Researcher: How does an antibody hold a largely helical surface where charged side chains lie right beside small hydrophobic patches? It has to cover the nonpolar parts while leaving the charges with water or a polar partner. Our target is a helix-turn-helix protein from Alphaproteobacteria.

Its sequence is: MTPAEISEARRTLSLTQGQLAAVMGLRGPAAISEWESGKRSPDGRSVRLIEAYLAGYRPGDWPI

The starting antibody Fv is: VH: QVQLLESGGGLVQPGGSLRLSCAASGFTFRFYFMSWVRQAPGKGLEWVSGINGLEGKTYYADSVKGRFTISRDNSKNTLYLQMNSLRAEDTAVYYCARFFNTNLSDFRLSYWGQGTLVTVSS VL: QSVLTQPPSASGTPGQRVTISCSGSSSNIGRSYVSWYQQLPGTAPKLLIYKNNDRASGVPDRFSGSKSGTSASLAISGLQSEDEADYYCSAWDSSLNSGVFGGGTKLTVL

A model of the two together, with the target as the first chain:
Amino acid sequence: MTPAEISEARRTLSLTQGQLAAVMGLRGPAAISEWESGKRSPDGRSVRLIEAYLAGYRPGDWPI
Amino acid sequence: QVQLLESGGGLVQPGGSLRLSCAASGFTFRFYFMSWVRQAPGKGLEWVSGINGLEGKTYYADSVKGRFTISRDNSKNTLYLQMNSLRAEDTAVYYCARFFNTNLSDFRLSYWGQGTLVTVSS
Amino acid sequence: QSVLTQPPSASGTPGQRVTISCSGSSSNIGRSYVSWYQQLPGTAPKLLIYKNNDRASGVPDRFSGSKSGTSASLAISGLQSEDEADYYCSAWDSSLNSGVFGGGTKLTVL
């Protein structure tokens, strides 16, 4: 999943970077920001979790 | 830029079959819920079918259940509608449309193709 | 018969305000966002309003929407001749597990 694809996925989910970090169990928005800028790549587990959200999975802490 | 291009429409006899295709470009196709919407000549819009991007869950209007099958090939960025047991009332322009996001409660068809005409006539 | 009910026609003169109603149920408008589509003659529909009152990109601010209970309304202020089109409301219906549309309203600008 490329930096551009991560940004597209997050926009498709209607989440801020902070909101996506929260539902993924990350410490804060910095991890998402670094993925979207290309400074770091998400691991395979993070990619699969984003894909699960795109498929309709919603954890209990999903905003709205 | 987002583009959706439908093809495969034409004239078919009642009881016949057609397969519609929609070629997608300008976005990450596998991320989006995709739909078919039809419009009979001089009539309003009717939602026909939809399909989830990754898990491929399908949805159908009652008017087409059991006769139409929506599918997608994410490797080819292509959406399909297999139409069987066609009837005169299926005569319509068929549009390919993309949802903005994955939340069905935010029903928002942000991009539409130009449509392909299906005519079911003896 | 359409799941959502709209008047079949509406009209106004340039500069006036016109509203188009959309009536649904608890399974659609009552629990889902309403979107509106404009269809000019011979063209594909285009998204006009989403999330009850958010304008799509490039849509002038004279277009607005509202929702109350199981009903929605599209308002067009400062009516212009190019607003002559068909208008459709739409929502997801959780009982049918499908998208639903209104029957459409043909707007004539006199």

Modeller: The structures and the changes in binding are all computed, and none is a laboratory measurement. HC and LC denote the heavy and light chains, with residues numbered sequentially along each. The starting contacts come from the three HC binding loops, CDR-H1, H2 and H3. Each mutant is compared with the parent, meaning the best design so far.

Researcher: HC Phe27 in CDR-H1 only grazes target Glu8. What does F27N do?

Modeller: The mutant is predicted to bind far worse, with no reliable placement on the target. So slight a contact hardly explains that. The ring may instead support the loop from within, which a small polar asparagine would do poorly.

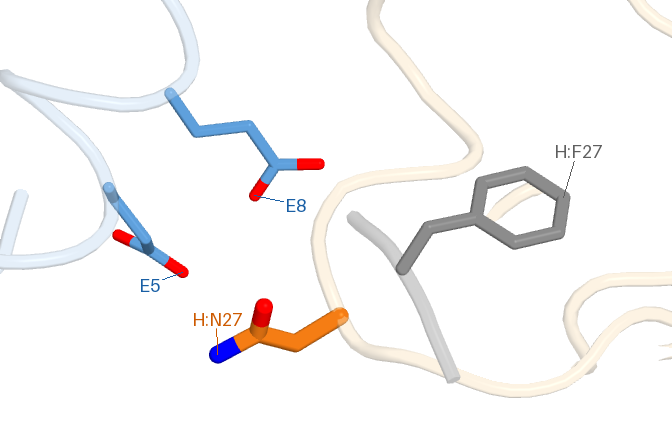
HC F27N laid onto the parent's pose near target Glu5 and Glu8, with the old side chain gray, the new one orange and target residues blue. Dashes in these pictures mark polar contacts in a single prediction; only those that persist from model to model count as bonds in the text.

Researcher: HC Asn103 in CDR-H3 has no consistent target contact. How does N103D fare?

Modeller: It is predicted to be neutral, so the parent stays. The aspartate just brushes target Arg58, probably too loosely for the opposite charges to contribute much.

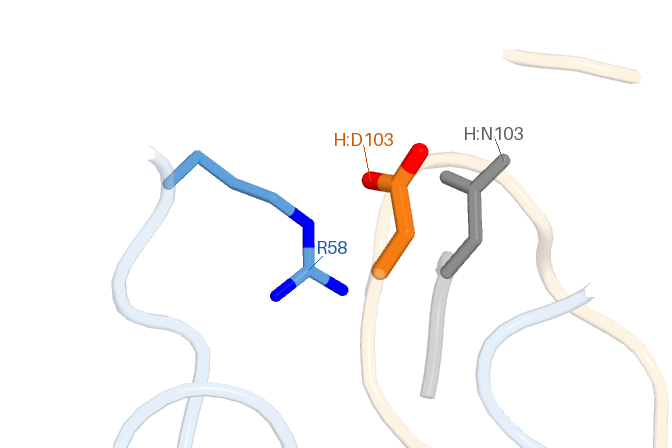
HC N103D beside target Arg58.

Researcher: What about HC F31W+N52K? Phe31 lies against target Met1, Glu5, Glu8, Ala9 and Leu54, while HC Asn52 in CDR-H2 skims target Leu54 and Ala55.

Modeller: The modelled interaction gets weaker. Tryptophan meets the same residues, lysine skims only Ala55, and HC Tyr32 gains packing against target Thr12. These contacts don't explain the loss, and either change could be responsible.

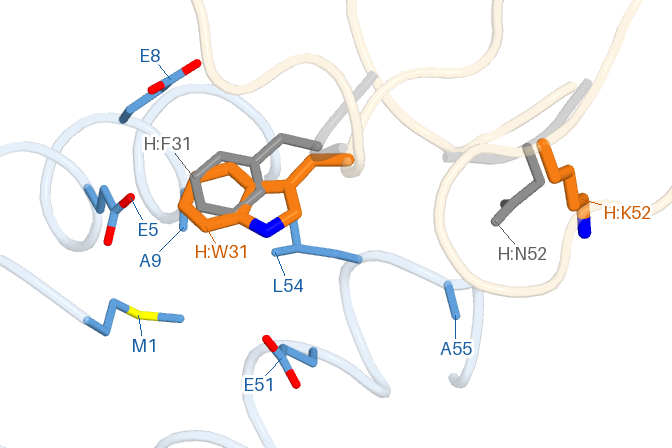
HC F31W+N52K among target Met1, Glu5, Glu8, Ala9, Leu54 and Ala55.

Researcher: HC Thr102 in CDR-H3 rests on target Leu54 and hydrogen-bonds to target Arg58. What happens with T102P?

Modeller: Predicted binding is about the same, and the change isn't kept. Proline gives up the hydrogen bond but sits against both Leu13 and Leu54 of the target, so added nonpolar contact may offset the polar loss.

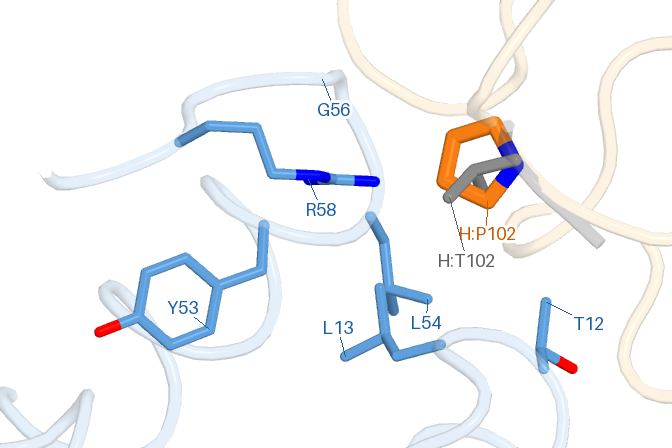
HC T102P with target Thr12, Leu13, Tyr53, Leu54, Gly56 and Arg58.

Researcher: And HC T58I+F100Q? Thr58 in CDR-H2 makes no lasting contact, and Phe100 in CDR-H3 lightly touches target Arg11, Thr12 and Ser14.

Modeller: The pair is predicted to be neutral, leaving the parent in place. Isoleucine stays out of the interface and glutamine grazes only Thr12. Neither position seems to bear much load in this parent.

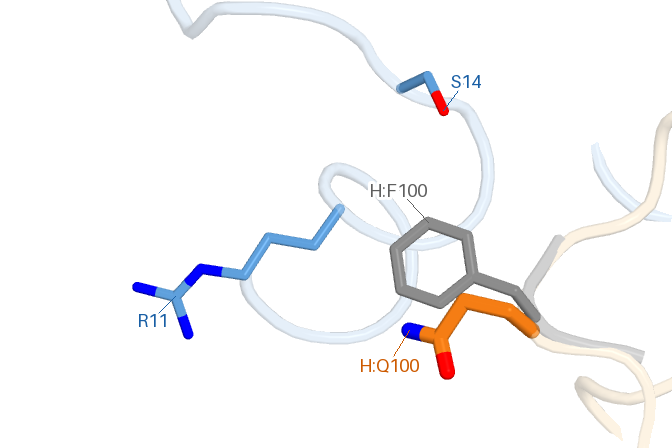
HC F100Q near target Arg11 and Ser14.

Researcher: HC F31Y+T102Y replaces the ring on the target patch around Ala9 and the threonine that meets target Leu54 and Arg58. What is the prediction?

Modeller: Binding is expected to be much worse. No dependable complex emerges, so there are no new contacts to read, and this pair alone can't tell us which tyrosine is at fault.

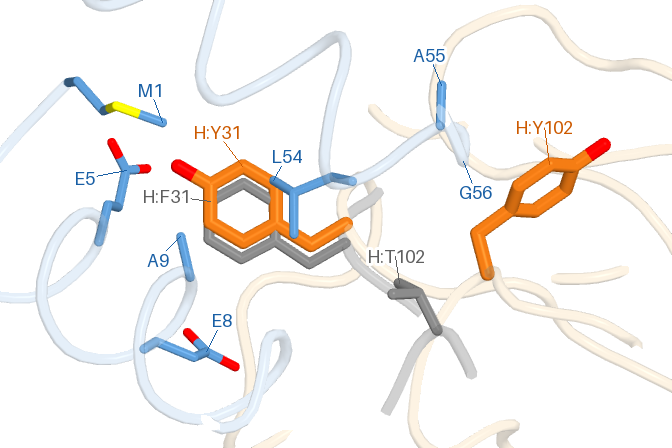
HC F31Y+T102Y with target Met1, Glu5, Glu8, Ala9, Leu54, Ala55 and Gly56.

Researcher: HC Thr28 in CDR-H1 hydrogen-bonds to target Glu8 through backbone and side chain, and HC Phe100 brushes target Arg11, Thr12 and Ser14. What does T28S+F100Y give?

Modeller: This mutant is predicted to bind worse. Both new residues keep the old contacts, so the reason is unclear. Threonine's lost methyl group or tyrosine's added hydroxyl could matter.

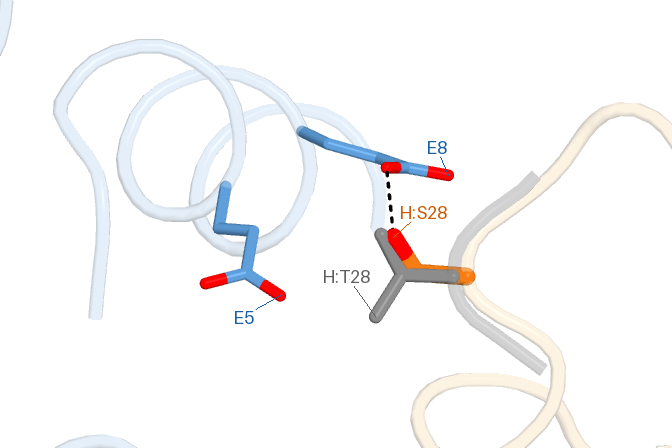
HC T28S beside target Glu5 and Glu8.

Researcher: Consider HC F27H+Y32T. Phe27 grazes target Glu8, while HC Tyr32 in the same loop leans on that glutamate and hydrogen-bonds to it and to target Thr12.

Modeller: The modelled interaction gets far weaker, with no trustworthy binding arrangement. Replacing both large rings may cost CDR-H1 internal support as well as direct contact, though the effects can't be separated here.

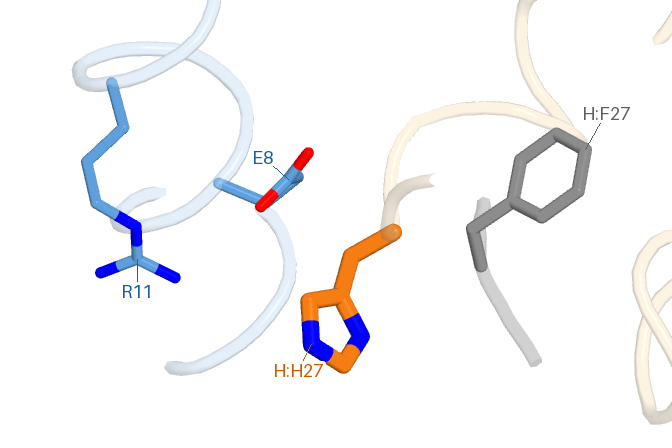
HC F27H near target Glu8 and Arg11.

Researcher: How about HC F27I+E55D? Besides the ring that grazes target Glu8, it alters HC Glu55 in CDR-H2, which rests against target Ala55.

Modeller: Together they are predicted to be deleterious. Isoleucine still grazes Glu8, but the shorter aspartate loses steady contact with the target. That lost reach, altered loop packing, or both could account for it.

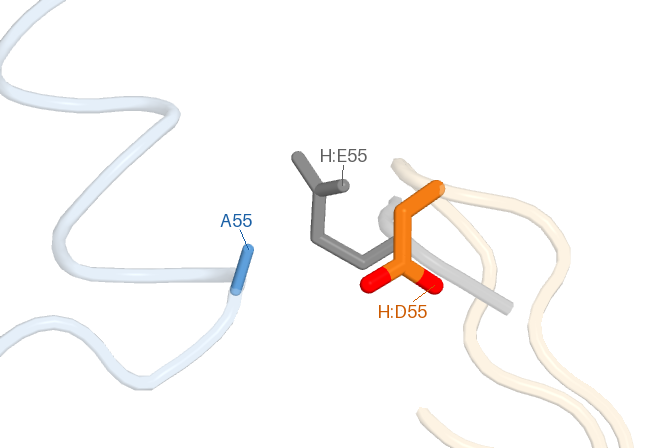
HC E55D with target Ala55.

Researcher: What does HC F31Y do alone, where phenylalanine contacts target Met1, Glu5, Glu8, Ala9 and Leu54?

Modeller: It is predicted to bind far worse, and its position on the target becomes uncertain. The only addition is a hydroxyl, which may lack room or a hydrogen-bond partner in that patch. This change could suffice to explain the F31Y+T102Y result.

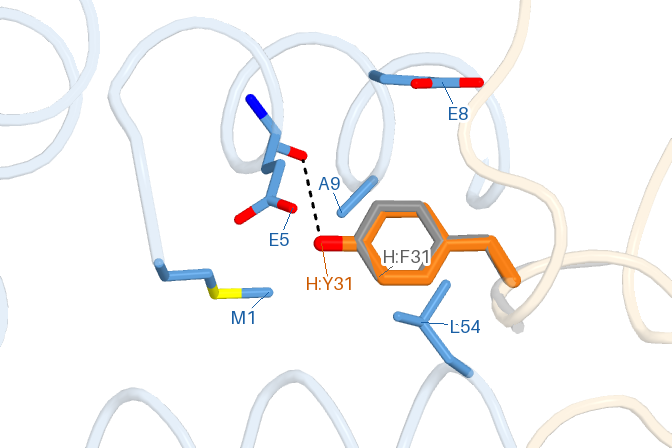
HC F31Y among target Met1, Glu5, Glu8, Ala9 and Leu54.

Researcher: HC Tyr32 bonds to target Glu8 and Thr12, and HC Asn101 in CDR-H3 lies against the same threonine. What comes of Y32L+N101D?

Modeller: A much weaker modelled interaction, without a credible pose. Leucine can't make tyrosine's hydrogen bonds, and aspartate may put a charge where it is poorly solvated. Either could contribute.

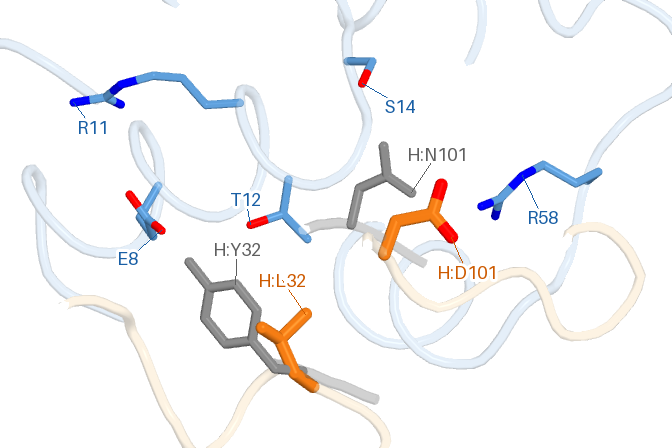
HC Y32L+N101D with target Glu8, Arg11, Thr12, Ser14 and Arg58.

Researcher: And HC F27K, at the phenylalanine that just reaches target Glu8?

Modeller: It is predicted to be strongly deleterious. No reliable complex forms, despite the nearby opposite charge. Every mutant replacing this phenylalanine has lost ground, which fits a role for the ring in shaping CDR-H1.

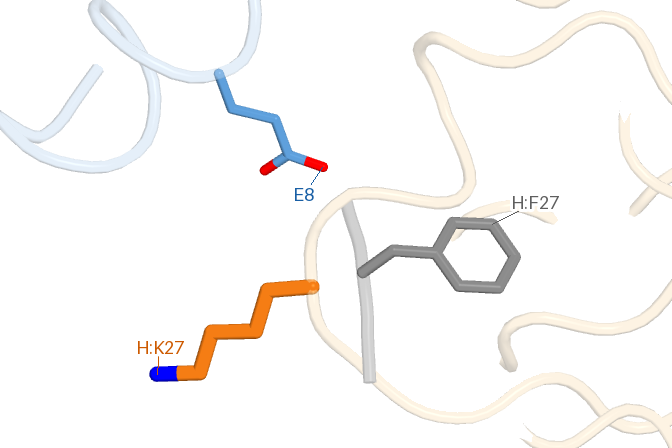
HC F27K laid onto the parent's pose beside target Glu8.

Researcher: HC Y32F removes the hydroxyl from the tyrosine that bonds to target Glu8 and Thr12. How does that compare?

Modeller: The mutant is predicted to bind worse. The ring sits against Thr12, but its hydrogen bonds and Glu8 packing are gone. HC Thr102 gains a hydrogen bond to the backbone of target Leu54, apparently too little to make up for the hydroxyl.

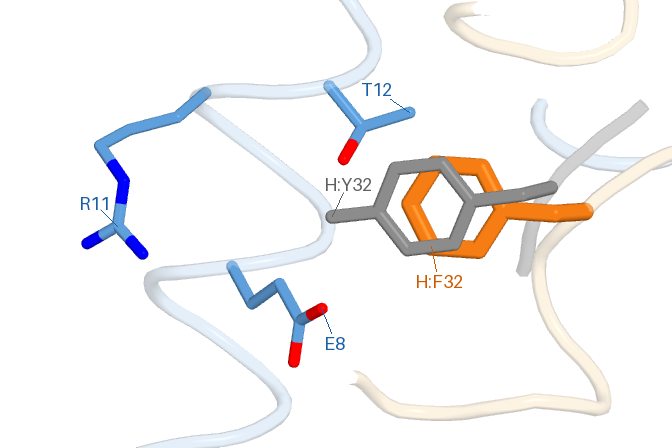
HC Y32F near target Glu8, Arg11 and Thr12.

Researcher: What about HC T28R+L54F? Thr28 hydrogen-bonds to target Glu8, and HC Leu54 in CDR-H2 nestles against Glu51 and Leu54 of the target.

Modeller: The modelled interaction gets much weaker, and no placement is convincing. Both replacements are bulkier, so crowding is plausible, but neither is tested alone.

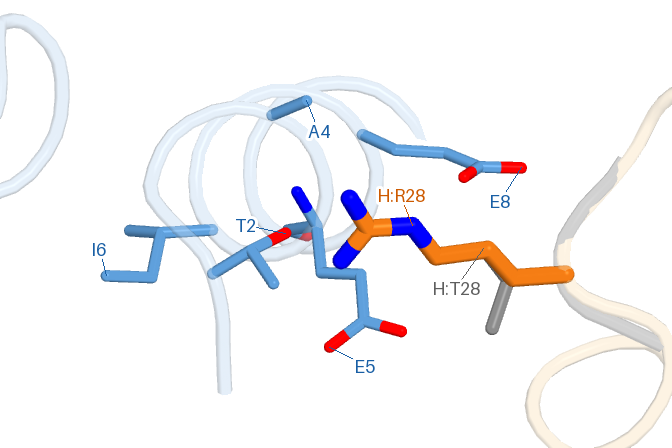
HC T28R laid onto the parent's pose near target Thr2, Ala4, Glu5, Ile6 and Glu8.

Researcher: HC Asn101 lies on target Thr12, and HC Thr102 meets target Leu54 and Arg58. What does N101G+T102P do?

Modeller: It is predicted to bind better and becomes the parent. Glycine only skims target Thr12, while proline now covers Thr12, Leu13 and Leu54, without the Arg58 bond. HC Tyr32 trades its hydrogen bond to Thr12 for packing. Since proline alone is neutral, glycine appears to matter, by itself or in combination. It may provide the room or backbone freedom for proline to settle against the target.

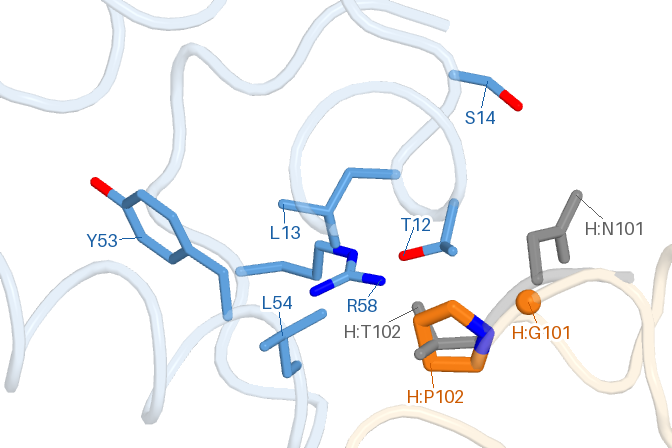
HC N101G+T102P with target Thr12, Leu13, Ser14, Tyr53, Leu54 and Arg58.

Researcher: In this parent, HC Thr28 presses against target Glu5 as well as bonding to Glu8. How does T28S fare?

Modeller: Predicted binding is far worse. Serine keeps the hydrogen bonds but loses the Glu5 contact. Threonine's methyl group probably adds packing and steadies the local conformation, which would also fit the loss with T28S+F100Y.

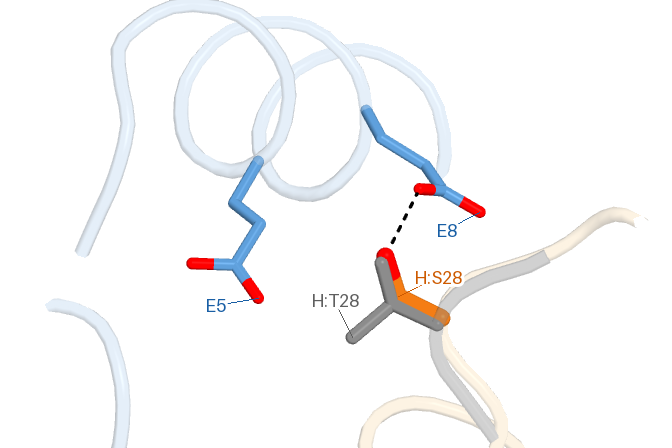
HC T28S next to target Glu5 and Glu8.

Researcher: HC Asn52 makes only glancing contact with target Leu54 and Ala55. What happens with N52Y?

Modeller: The modelled interaction gets stronger, and the change is kept. Tyrosine lies against target Ala55 and Gly56, and HC Phe100 gains packing on target Arg11. Alanine and glycine leave the backbone accessible at this helix end, and a broad ring probably covers it better than asparagine does. The lysine in F31W+N52K gains no such packing.

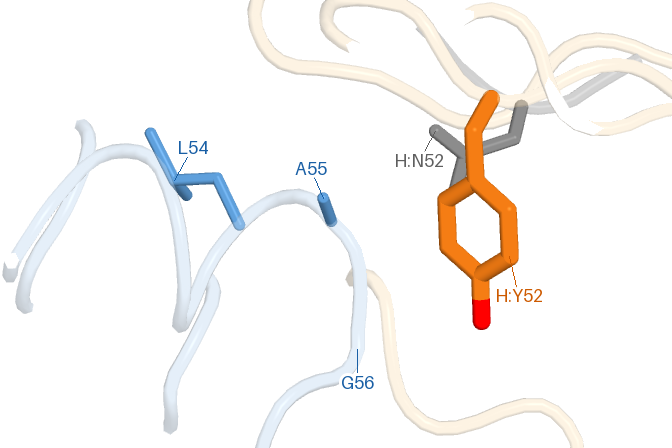
HC N52Y with target Leu54, Ala55 and Gly56.

Researcher: Which design is best overall?

Modeller: The one carrying HC N52Y+N101G+T102P, with the LC unchanged. It is predicted to bind far better than the start, though confidence in its modelled interface is only moderate.

Its sequence is: VH: QVQLLESGGGLVQPGGSLRLSCAASGFTFRFYFMSWVRQAPGKGLEWVSGIYGLEGKTYYADSVKGRFTISRDNSKNTLYLQMNSLRAEDTAVYYCARFFGPNLSDFRLSYWGQGTLVTVSS VL: QSVLTQPPSASGTPGQRVTISCSGSSSNIGRSYVSWYQQLPGTAPKLLIYKNNDRASGVPDRFSGSKSGTSASLAISGLQSEDEADYYCSAWDSSLNSGVFGGGTKLTVL

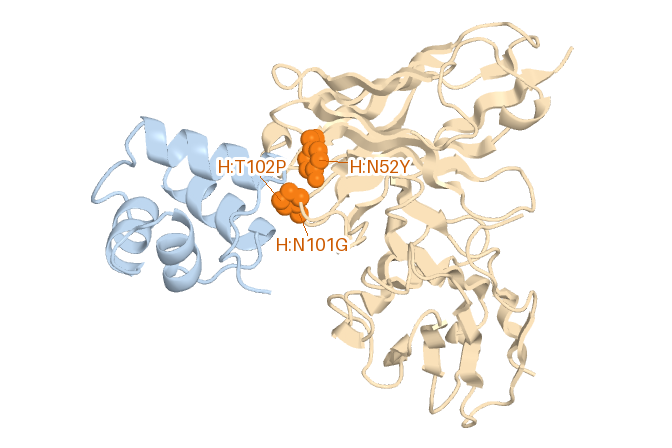
The whole final complex, with the target pale blue, the binder pale orange and side chains that differ from the start as orange spheres.

Researcher: So what does this target want from a binder?

Modeller: The predictions favor keeping CDR-H1 as it is. HC Phe31 supplies a plain aromatic ring for the patch around target Ala9 and Leu54. HC Thr28 and Tyr32 offer hydroxyls to target Glu8, with threonine preferred to serine, and HC Arg30, never varied, forms a salt bridge with target Glu5. HC Phe27 seems to support this arrangement despite hardly touching the target.

In the other loops, they favor close packing: tyrosine at HC 52 over target Ala55 and Gly56, and glycine with proline at HC 101 and 102, placing the proline against target Thr12, Leu13 and Leu54. HC Leu54, Glu55 and Phe100 add packing, but are only changed in pairs, so their individual needs remain uncertain.

They disfavor polar or charged replacements at HC 27, adding a hydroxyl at HC 31 and removing one at HC 32. Merely putting a charge near its opposite, as at HC 27 or 103, brings no predicted gain. The favored binder keeps its polar partners for target Glu5 and Glu8 while fitting rings closely onto the neighboring uncharged surface.